The target was anti-silencing function protein 1 from Caenorhabditis, with the sequence: MASRVNIVRVEHLDNPAMFNDKFKLEITFEVFEHLPHDLEWELVYVGSGTSREYDQVLDSALVGPIPEGRHKFVFDADHPNIAKIPTDDIVGVSVLLLRCKYNEQEFINMGWFVANEYTDEELKENPPAQPQVDKVGGNGLYELERSGNQERDLNSLAK

The starting design was a 64-residue minibinder: NEEEEQEEFLERMVEILREVMEETGDPKLILKVMPLMKKIFQLFFGIDDEDFDVVAELTKRLKQ

Co-folded model of the target and the binder:
């Protein structure tokens, strides 16, 4: 079964980085037939696993119409707003999600665990109650991807 | 099919959890990762809390 769109590669540029650095992701994807509508790409930071209210859309991009072939673009997204993250969840583990929609239908879901740690060993051993965010580094680790539902994608193409 | 996708996804999650345990040796980190994994699974597969207990399933597989 063939999908109309396939992600060839997602490369985290400048990984690891400091927490306050921009997120730079290079996305290479392949389109197997001309797409007359835009692909909507969305990058989401999951600030806490405890509630959806802490999810932040860092950037979005409309790319299209897209001819058949390989295409590449770079997200250059701002770091998450730390005021919207629970204090206890700033340092530790978070998630970065990449989503793609076509005709309002989401068909790509990828994610990465992000380890946010102090770079200074003393701060790692004795973390302050108020995080010193300028001393926190982030490292995108462990990719998670759901296989696309290719049958749904084919049905969408038929119309 | 979706059941196969869910199984593969759960296996990947268990693999990640085991690597995190080996790399850090910190079981407290697992407590922070589990809610995130539950949220990701529910988001990717559109599953409610009452339909499937992701945390219990991952915990069970980690003990095997």
């Amino acid at each position: 079964m063939a999908s109309r769109v396939n992600i060839v590669r997602v490369e985290h540029l400048d990984n690891p980085a400091m927490f306050n650095d921009k997120f730079k992701l290079e996305i290479t994807f392949e389109v197997f037939e001309h797409l007359p509508h835009d692909l909507e790409w969305e990058l989401v930071y999951v600030g806490s696993g405890t509630s959806r209210e802490y999810d932040q859309v860092l950037d979005s991009a409309l790319v299209g119409p897209i001819p058949e072939g390989r295409h590449k673009f770079v997200f250059d997204a701002d770091h998450p707003n730390i005021a919207k993250i629970p204090t206890d969840d700033i340092v530790g583990v978070s998630v970065l999600l990449l989503r793609c929609k076509y005709n309002e239908q989401e068909f790509i879901n990828m994610g990465w665990f992000v380890a946010n740690e102090y770079t200074d060993e003393e701060l790692k051993e004795n973390p302050p109650a108020q995080p010193q965010v300028d001393k926190v580094g982030g490292n995108g680790l462990y990719e998670l991807e759901r296989s696309g539902n290719q049958e749904r994608d084919l049905n969408s193409l038929a119309k | 099919n979706e059941e196969e996708e869910q199984e593969e996804f759960l296996e990947r999650m268990v693999e990640i959890l085991r690597e995190v345990m080996e790399e850090t040796g910190d079981p407290k980190l697992i407590l922070k990762v589990m809610p995130l994994m539950k949220k990701i699974f529910q988001l990717f597969f559109g599953i409610d809390d009452e339909d499937f207990d992701v945390v219990a399933e991952l915990t069970k597989r980690l003990k095997q």

The site centred on target strand residues V93, V95, F113, Y142 and L144, bordered by R146 and S147 in one direction and by V46, G49, R52 and D55 in another. Binder helix 1 ran along the target from Y142 to S147, while helix 2 reached from V93 to R146. No binding was measured; all structures and effects described here came from computational prediction. Each step edited the binder and was compared with the reference, the best design up to that point.

## Step 1: E8Y

Binder E8, in helix 1, only grazed target S147. With E8Y, predicted affinity decreased, and the edit was dropped. The complex could not be modelled with confidence, and so marginal an original contact offered little explanation.

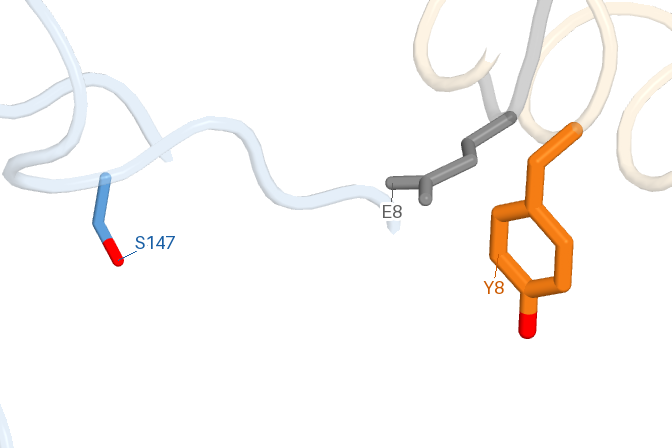
E8Y beside target S147, with the old side chain in gray, the new one in orange and target residues in blue. Only one of the repeated predictions is pictured each time, with dashes for its possible hydrogen bonds; the description keeps to bonds found in a majority of the models.

## Step 2: M13I+E19D+K39H

In helix 1, M13 rested on target L144 and E19 on Y142. In helix 2, K39 lay against target V46, G49 and R52, hydrogen-bonded to the S51 backbone and formed a salt bridge with D55. The combination was predicted to be tolerated, with no real gain, and the reference stayed. I13 had no persistent partner and D19 hardly reached Y142, but H39 retained V46 and R52 and hydrogen-bonded to D55. Individual gains and losses may have cancelled.

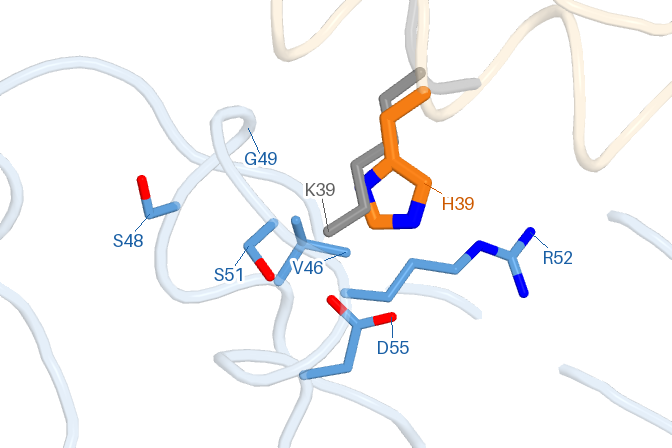
K39H near target V46, R52 and D55.

## Step 3: L36I

L36, in helix 2, sat among target G49, V93, S94, V95 and F113. The L36I design scored below the reference and was set aside. No reliable pose emerged. Isoleucine is as large as leucine but branches next to the backbone, which may have suited this surface, and the helix, less well.

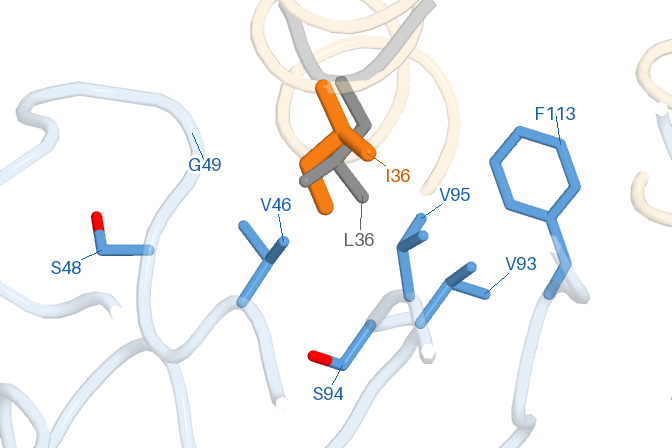
L36I among target G49, V93, S94, V95 and F113.

## Step 4: F9L

F9, in helix 1, spanned target L144, E145 and R146. F9L was predicted to bind more tightly and became the reference. L9 touched only L144, but binder E2 gained a salt bridge with target R146, and binder R12 settled against L144. The smaller side chain perhaps preserved the useful hydrophobic contact while letting its neighbours fit better.

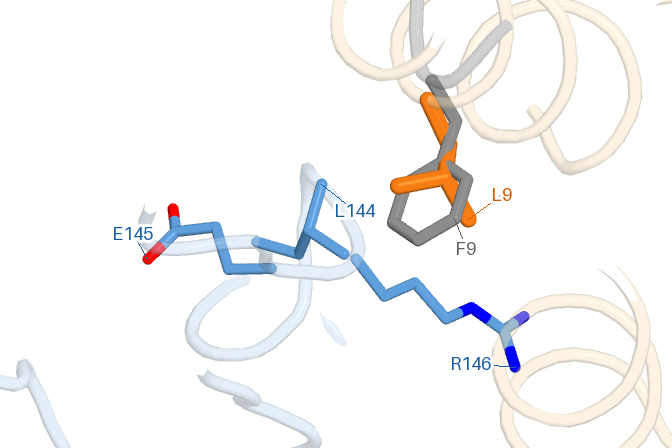
F9L alongside target L144, E145 and R146.

## Step 5: M37Y

M37, in helix 2, leaned on target F113. M37Y was predicted to be severely damaging and was discarded. The binder could not be placed confidently. A rigid ring with a polar tip probably could not fit where flexible methionine had.

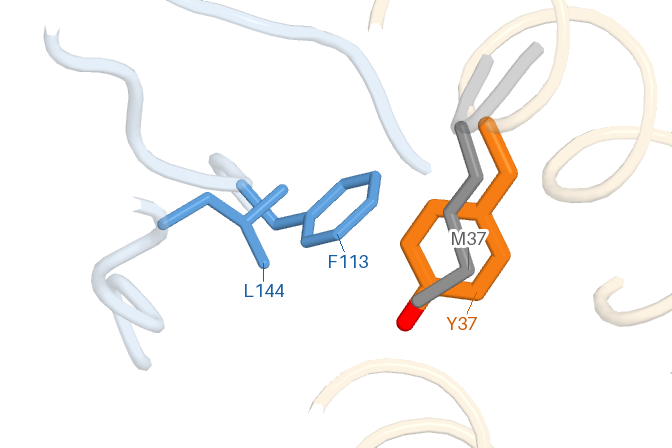
M37Y near target F113 and L144.

## Step 6: M13I

M13, which contacted target L144, was now edited alone. M13I scored far below the reference, which was retained. I13 touched target F113 instead, and binder R12 also lost L144. Methionine's reach may have mattered, although the same edit had been tolerated in step 2, alongside two others and with F9 present. Its cost therefore seemed to depend on context.

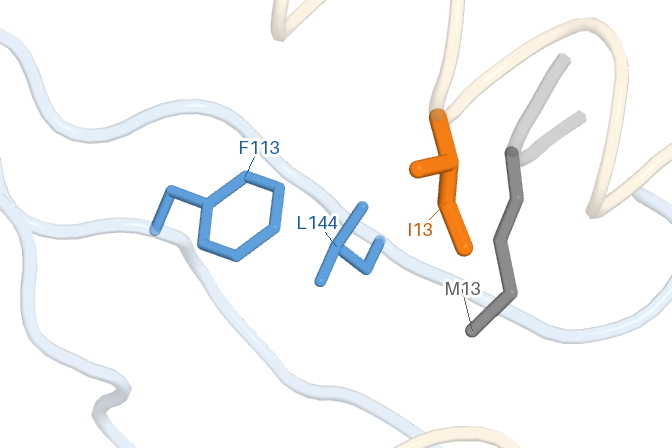
M13I with target F113 and L144.

## Step 7: I40F

I40, in helix 2, nestled against target V95, F113 and L144. Predicted affinity decreased sharply with I40F, and isoleucine was kept. The model gave no dependable pose, plausibly because this hydrophobic patch had no room for a phenyl ring.

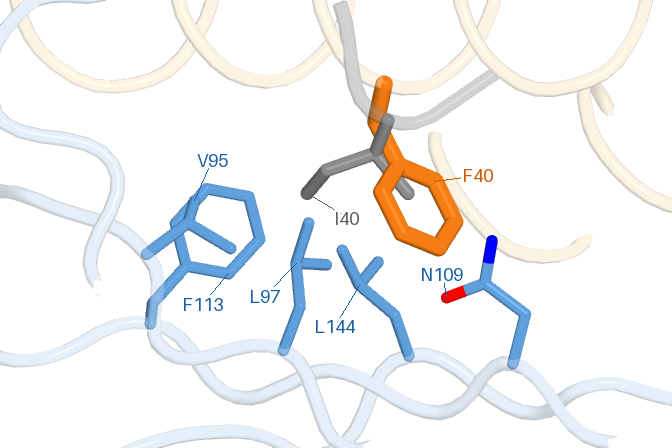
I40F among target V95, F113 and L144.

## Step 8: E8D+V20L+L36I

In this reference, E8 hydrogen-bonded to target S147, V20 in helix 1 lay on Y142, and L36 covered the patch around V93 and V95. The triple edit was predicted to bind more weakly and was not adopted. D8 and L20 kept their partners, whereas I36 held V93, V95 and F113 but lost G49 and S94. That agreed with the poorer fit inferred in step 3, though the other edits may have contributed.

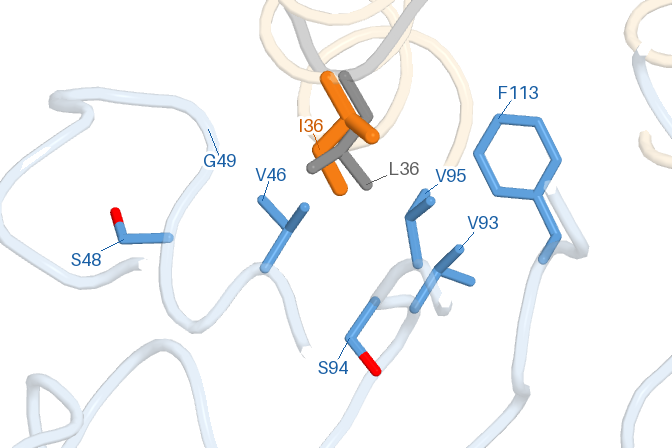
L36I with target G49, V93, S94, V95 and F113.

## Step 9: E8K+L9A+P35F

E8 bonded to target S147, L9 touched L144, and P35, in helix 2, brushed G49. Together the edits were predicted to be highly damaging, so the reference stood. K8 lost the hydrogen bond, A9 had no lasting contact, and F35 still only skimmed G49. Lost hydrophobic packing and a positive charge near target R146 were both possible causes, but they could not be separated.

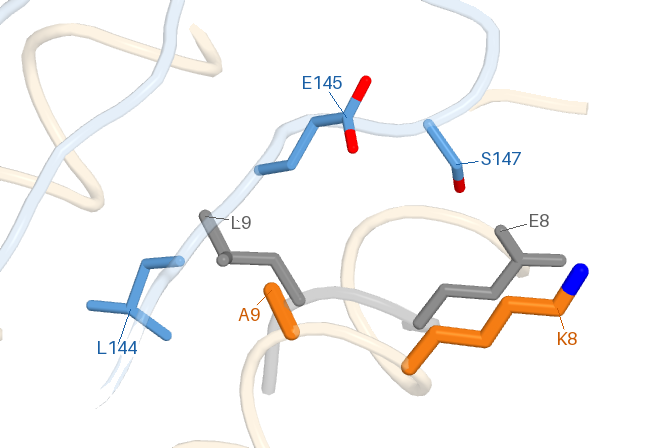
E8K and L9A near target L144, E145 and S147.

## Step 10: R12W

R12, in helix 1, hydrogen-bonded to the backbone of target E143 and lay along L144. R12W scored well below the reference, a large loss, and was rejected. No credible pose was obtained. Arginine offers a slender nonpolar stem and a hydrogen-bonding tip, a pairing that bulky tryptophan probably could not reproduce here.

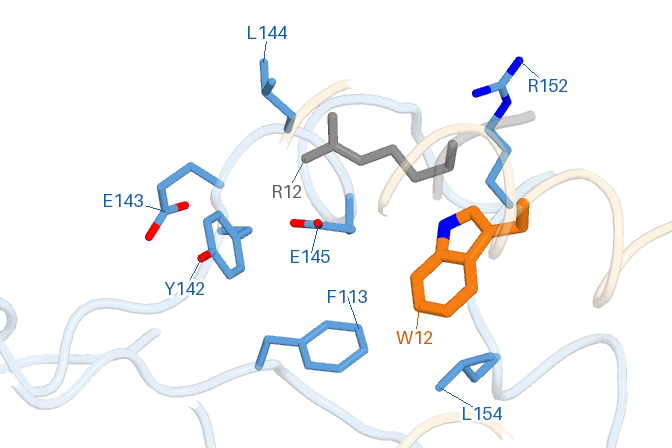
R12W near target Y142, E143, L144 and E145.

## Step 11: F44W

F44, in helix 2, contacted target N109, M110, E145 and R146, with a backbone hydrogen bond to R146. Predicted affinity increased with F44W, which was carried forward. W44 preserved those interactions and also reached L144. The larger ring system likely filled space that phenylalanine had left open.

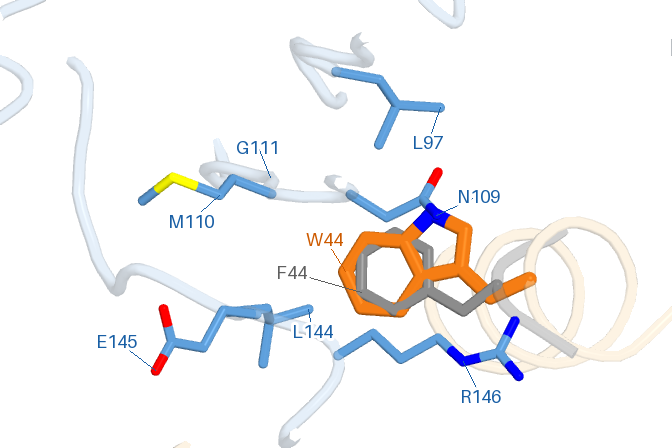
F44W among target N109, M110, L144, E145 and R146.

## Step 12: E8Q

E8 still formed its hydrogen bond with target S147. E8Q scored about level with the reference and did not replace it. Q8 made the same bond, suggesting that a polar side chain of this length sufficed and that the negative charge was dispensable.

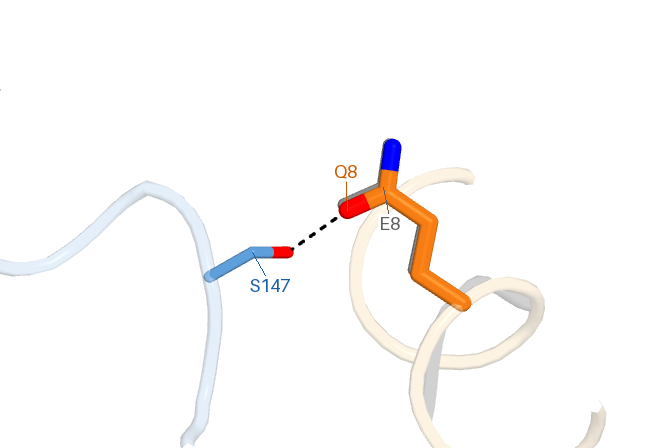
E8Q beside target S147.

## Step 13: I16Q

I16, in helix 1, fitted against target F113, Y142 and L144. I16Q was predicted to bind much more weakly and was abandoned. Its placement was uncertain. An amide among these largely nonpolar side chains would presumably have shed water without finding adequate replacement hydrogen bonds.

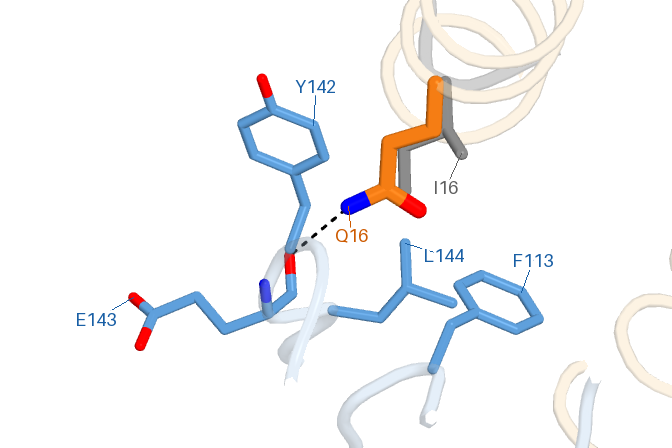
I16Q among target F113, Y142 and L144.

## Step 14: L36Y+K39F+W44Q

All three positions lay in helix 2. L36 covered the target's V93 and V95 patch, K39 bonded to D55 and the backbones of S48 and S51, and W44 lay between N109 and R146. Predicted affinity decreased steeply, and none of the edits was kept. Without a trustworthy pose, the cause remained open: crowding at 36, lost polar bonds at 39 and the missing ring at 44 could each have contributed.

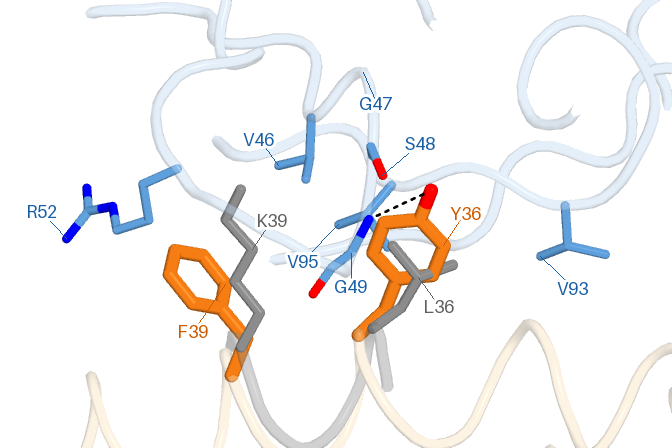
L36Y and K39F near target V46, G49, R52, V93 and V95.

## Step 15: V33Y

V33, in helix 2, touched target V93 and F113. V33Y was predicted to be advantageous and gave the new reference. Y33 kept both partners and extended to Y142, although binder E23 lost a hydrogen bond to that residue. The ring apparently had room to link the target's valine with its two aromatic side chains.

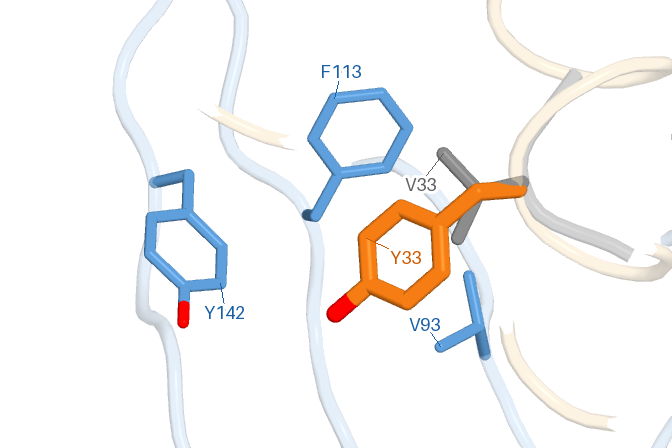
V33Y with target V93, F113 and Y142.

## Step 16: E23M

E23, in helix 1, now made only glancing contact with target Y142. The E23M design scored far below the reference and went no further. M23 merely brushed target E117, while distant salt bridges disappeared, from binder E2 to target R146 and from binder E5 to R146 and R152. Helix 1 may have settled differently, but the local contacts did not explain so large an effect.

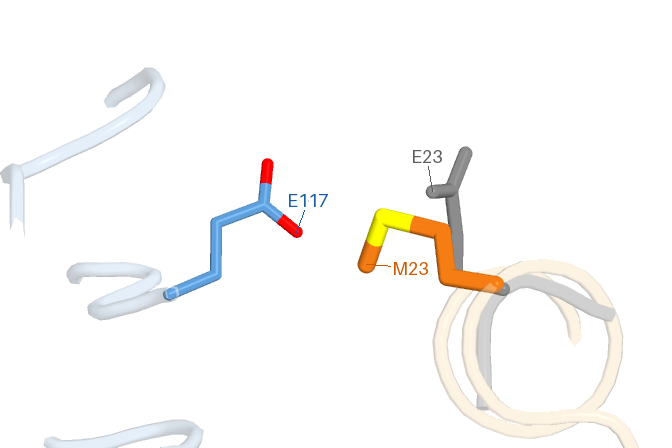
E23M near target E117, with the old binder laid onto the new pose.

## Step 17: K39Y

K39 touched target V46, hydrogen-bonded to the S48 and S51 backbones and paired with D55. K39Y was predicted to bind more weakly, leaving the reference unchanged. Y39 lay against V46, G49, R52 and D55 and hydrogen-bonded to D55, but the pose shifted. Binder E5 lost its salt bridges, E8 lost its bond to target S147, and E23 approached the like-charged target E117. The penalty may have come from that shift more than from the ring's local fit.

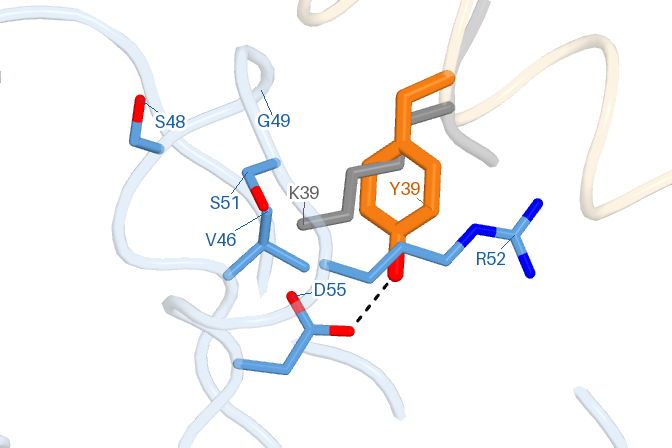
K39Y near target V46, G49, R52 and D55.

## Step 18: E23Q+P35S+K39Y

E23 skirted target Y142, P35 rested on G49, and K39 held D55 and the backbones of S48 and S51. This combination was predicted to be advantageous and became the reference. Y39 again contacted V46, G49 and R52 and bonded to D55, this time with the salt bridges of binder E5 intact. Q23 lightly touched Y142, S35 grazed G49 and T50, and binder L29 gained target G92 and V93.

Since K39Y alone had scored lower, one or both companions evidently changed the balance. Glutamine may have avoided repulsion from target E117 while staying polar, and replacing proline may have relaxed helix 2. Neither edit was tested alone.

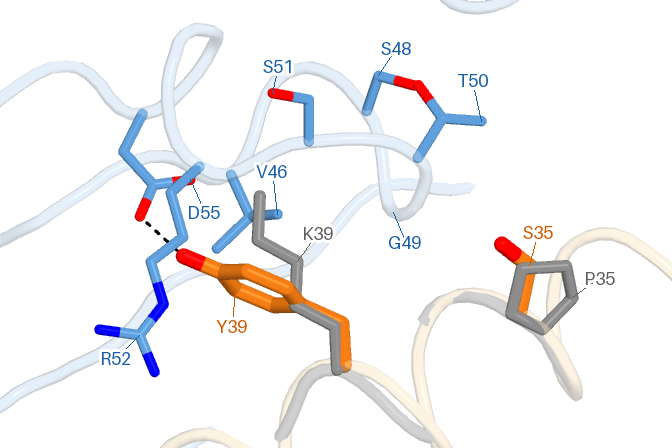
K39Y and P35S near target V46, G49, T50, R52 and D55.

## The final design and the target's preferences

The best design overall carried F9L+E23Q+Y33's parent edit V33Y+P35S+K39Y+F44W. It scored far above the start, and its interface was predicted with confidence.

Its sequence was: NEEEEQEELLERMVEILREVMEQTGDPKLILKYMSLMKYIFQLWFGIDDEDFDVVAELTKRLKQ

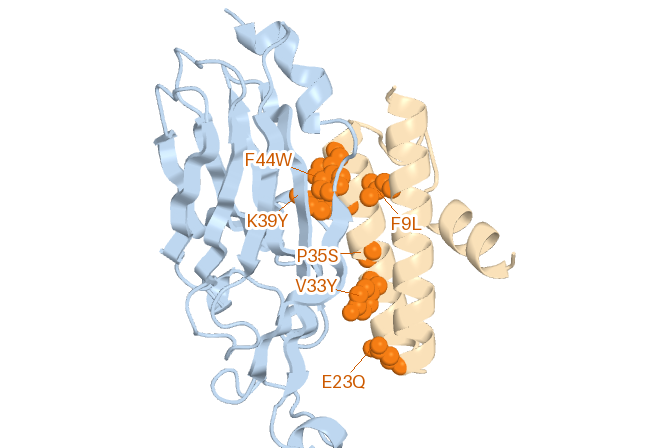
The whole final complex, with the target in pale blue, the binder in pale orange and side chains that differ from the start as orange spheres.

The predictions favored a closely fitted hydrophobic core over target V93, V95, F113, Y142 and L144, supplied by binder L9, M13, I16, L36, M37 and I40. Leucine was preferred to phenylalanine at 9 and to isoleucine at 36, and methionine was the safer choice at 13. Larger aromatics were favored at the ends of this core, with tyrosine at 33 reaching target Y142 and tryptophan at 44 reaching L144.

Around the core, the models favored arginine at binder position 12 for the target E143 backbone and glutamate or glutamine at 8 for S147. Acidic binder residues at 2 and 5 paired with target R146, and the latter also with R152, though neither was edited. Position 39 appeared to suit a side chain able to bond with target D55, with tyrosine favored only in the company of binder Q23 and S35. The predictions argued against tyrosine at 8 or 37, tryptophan at 12, glutamine at 16, methionine at 23 and phenylalanine at 40.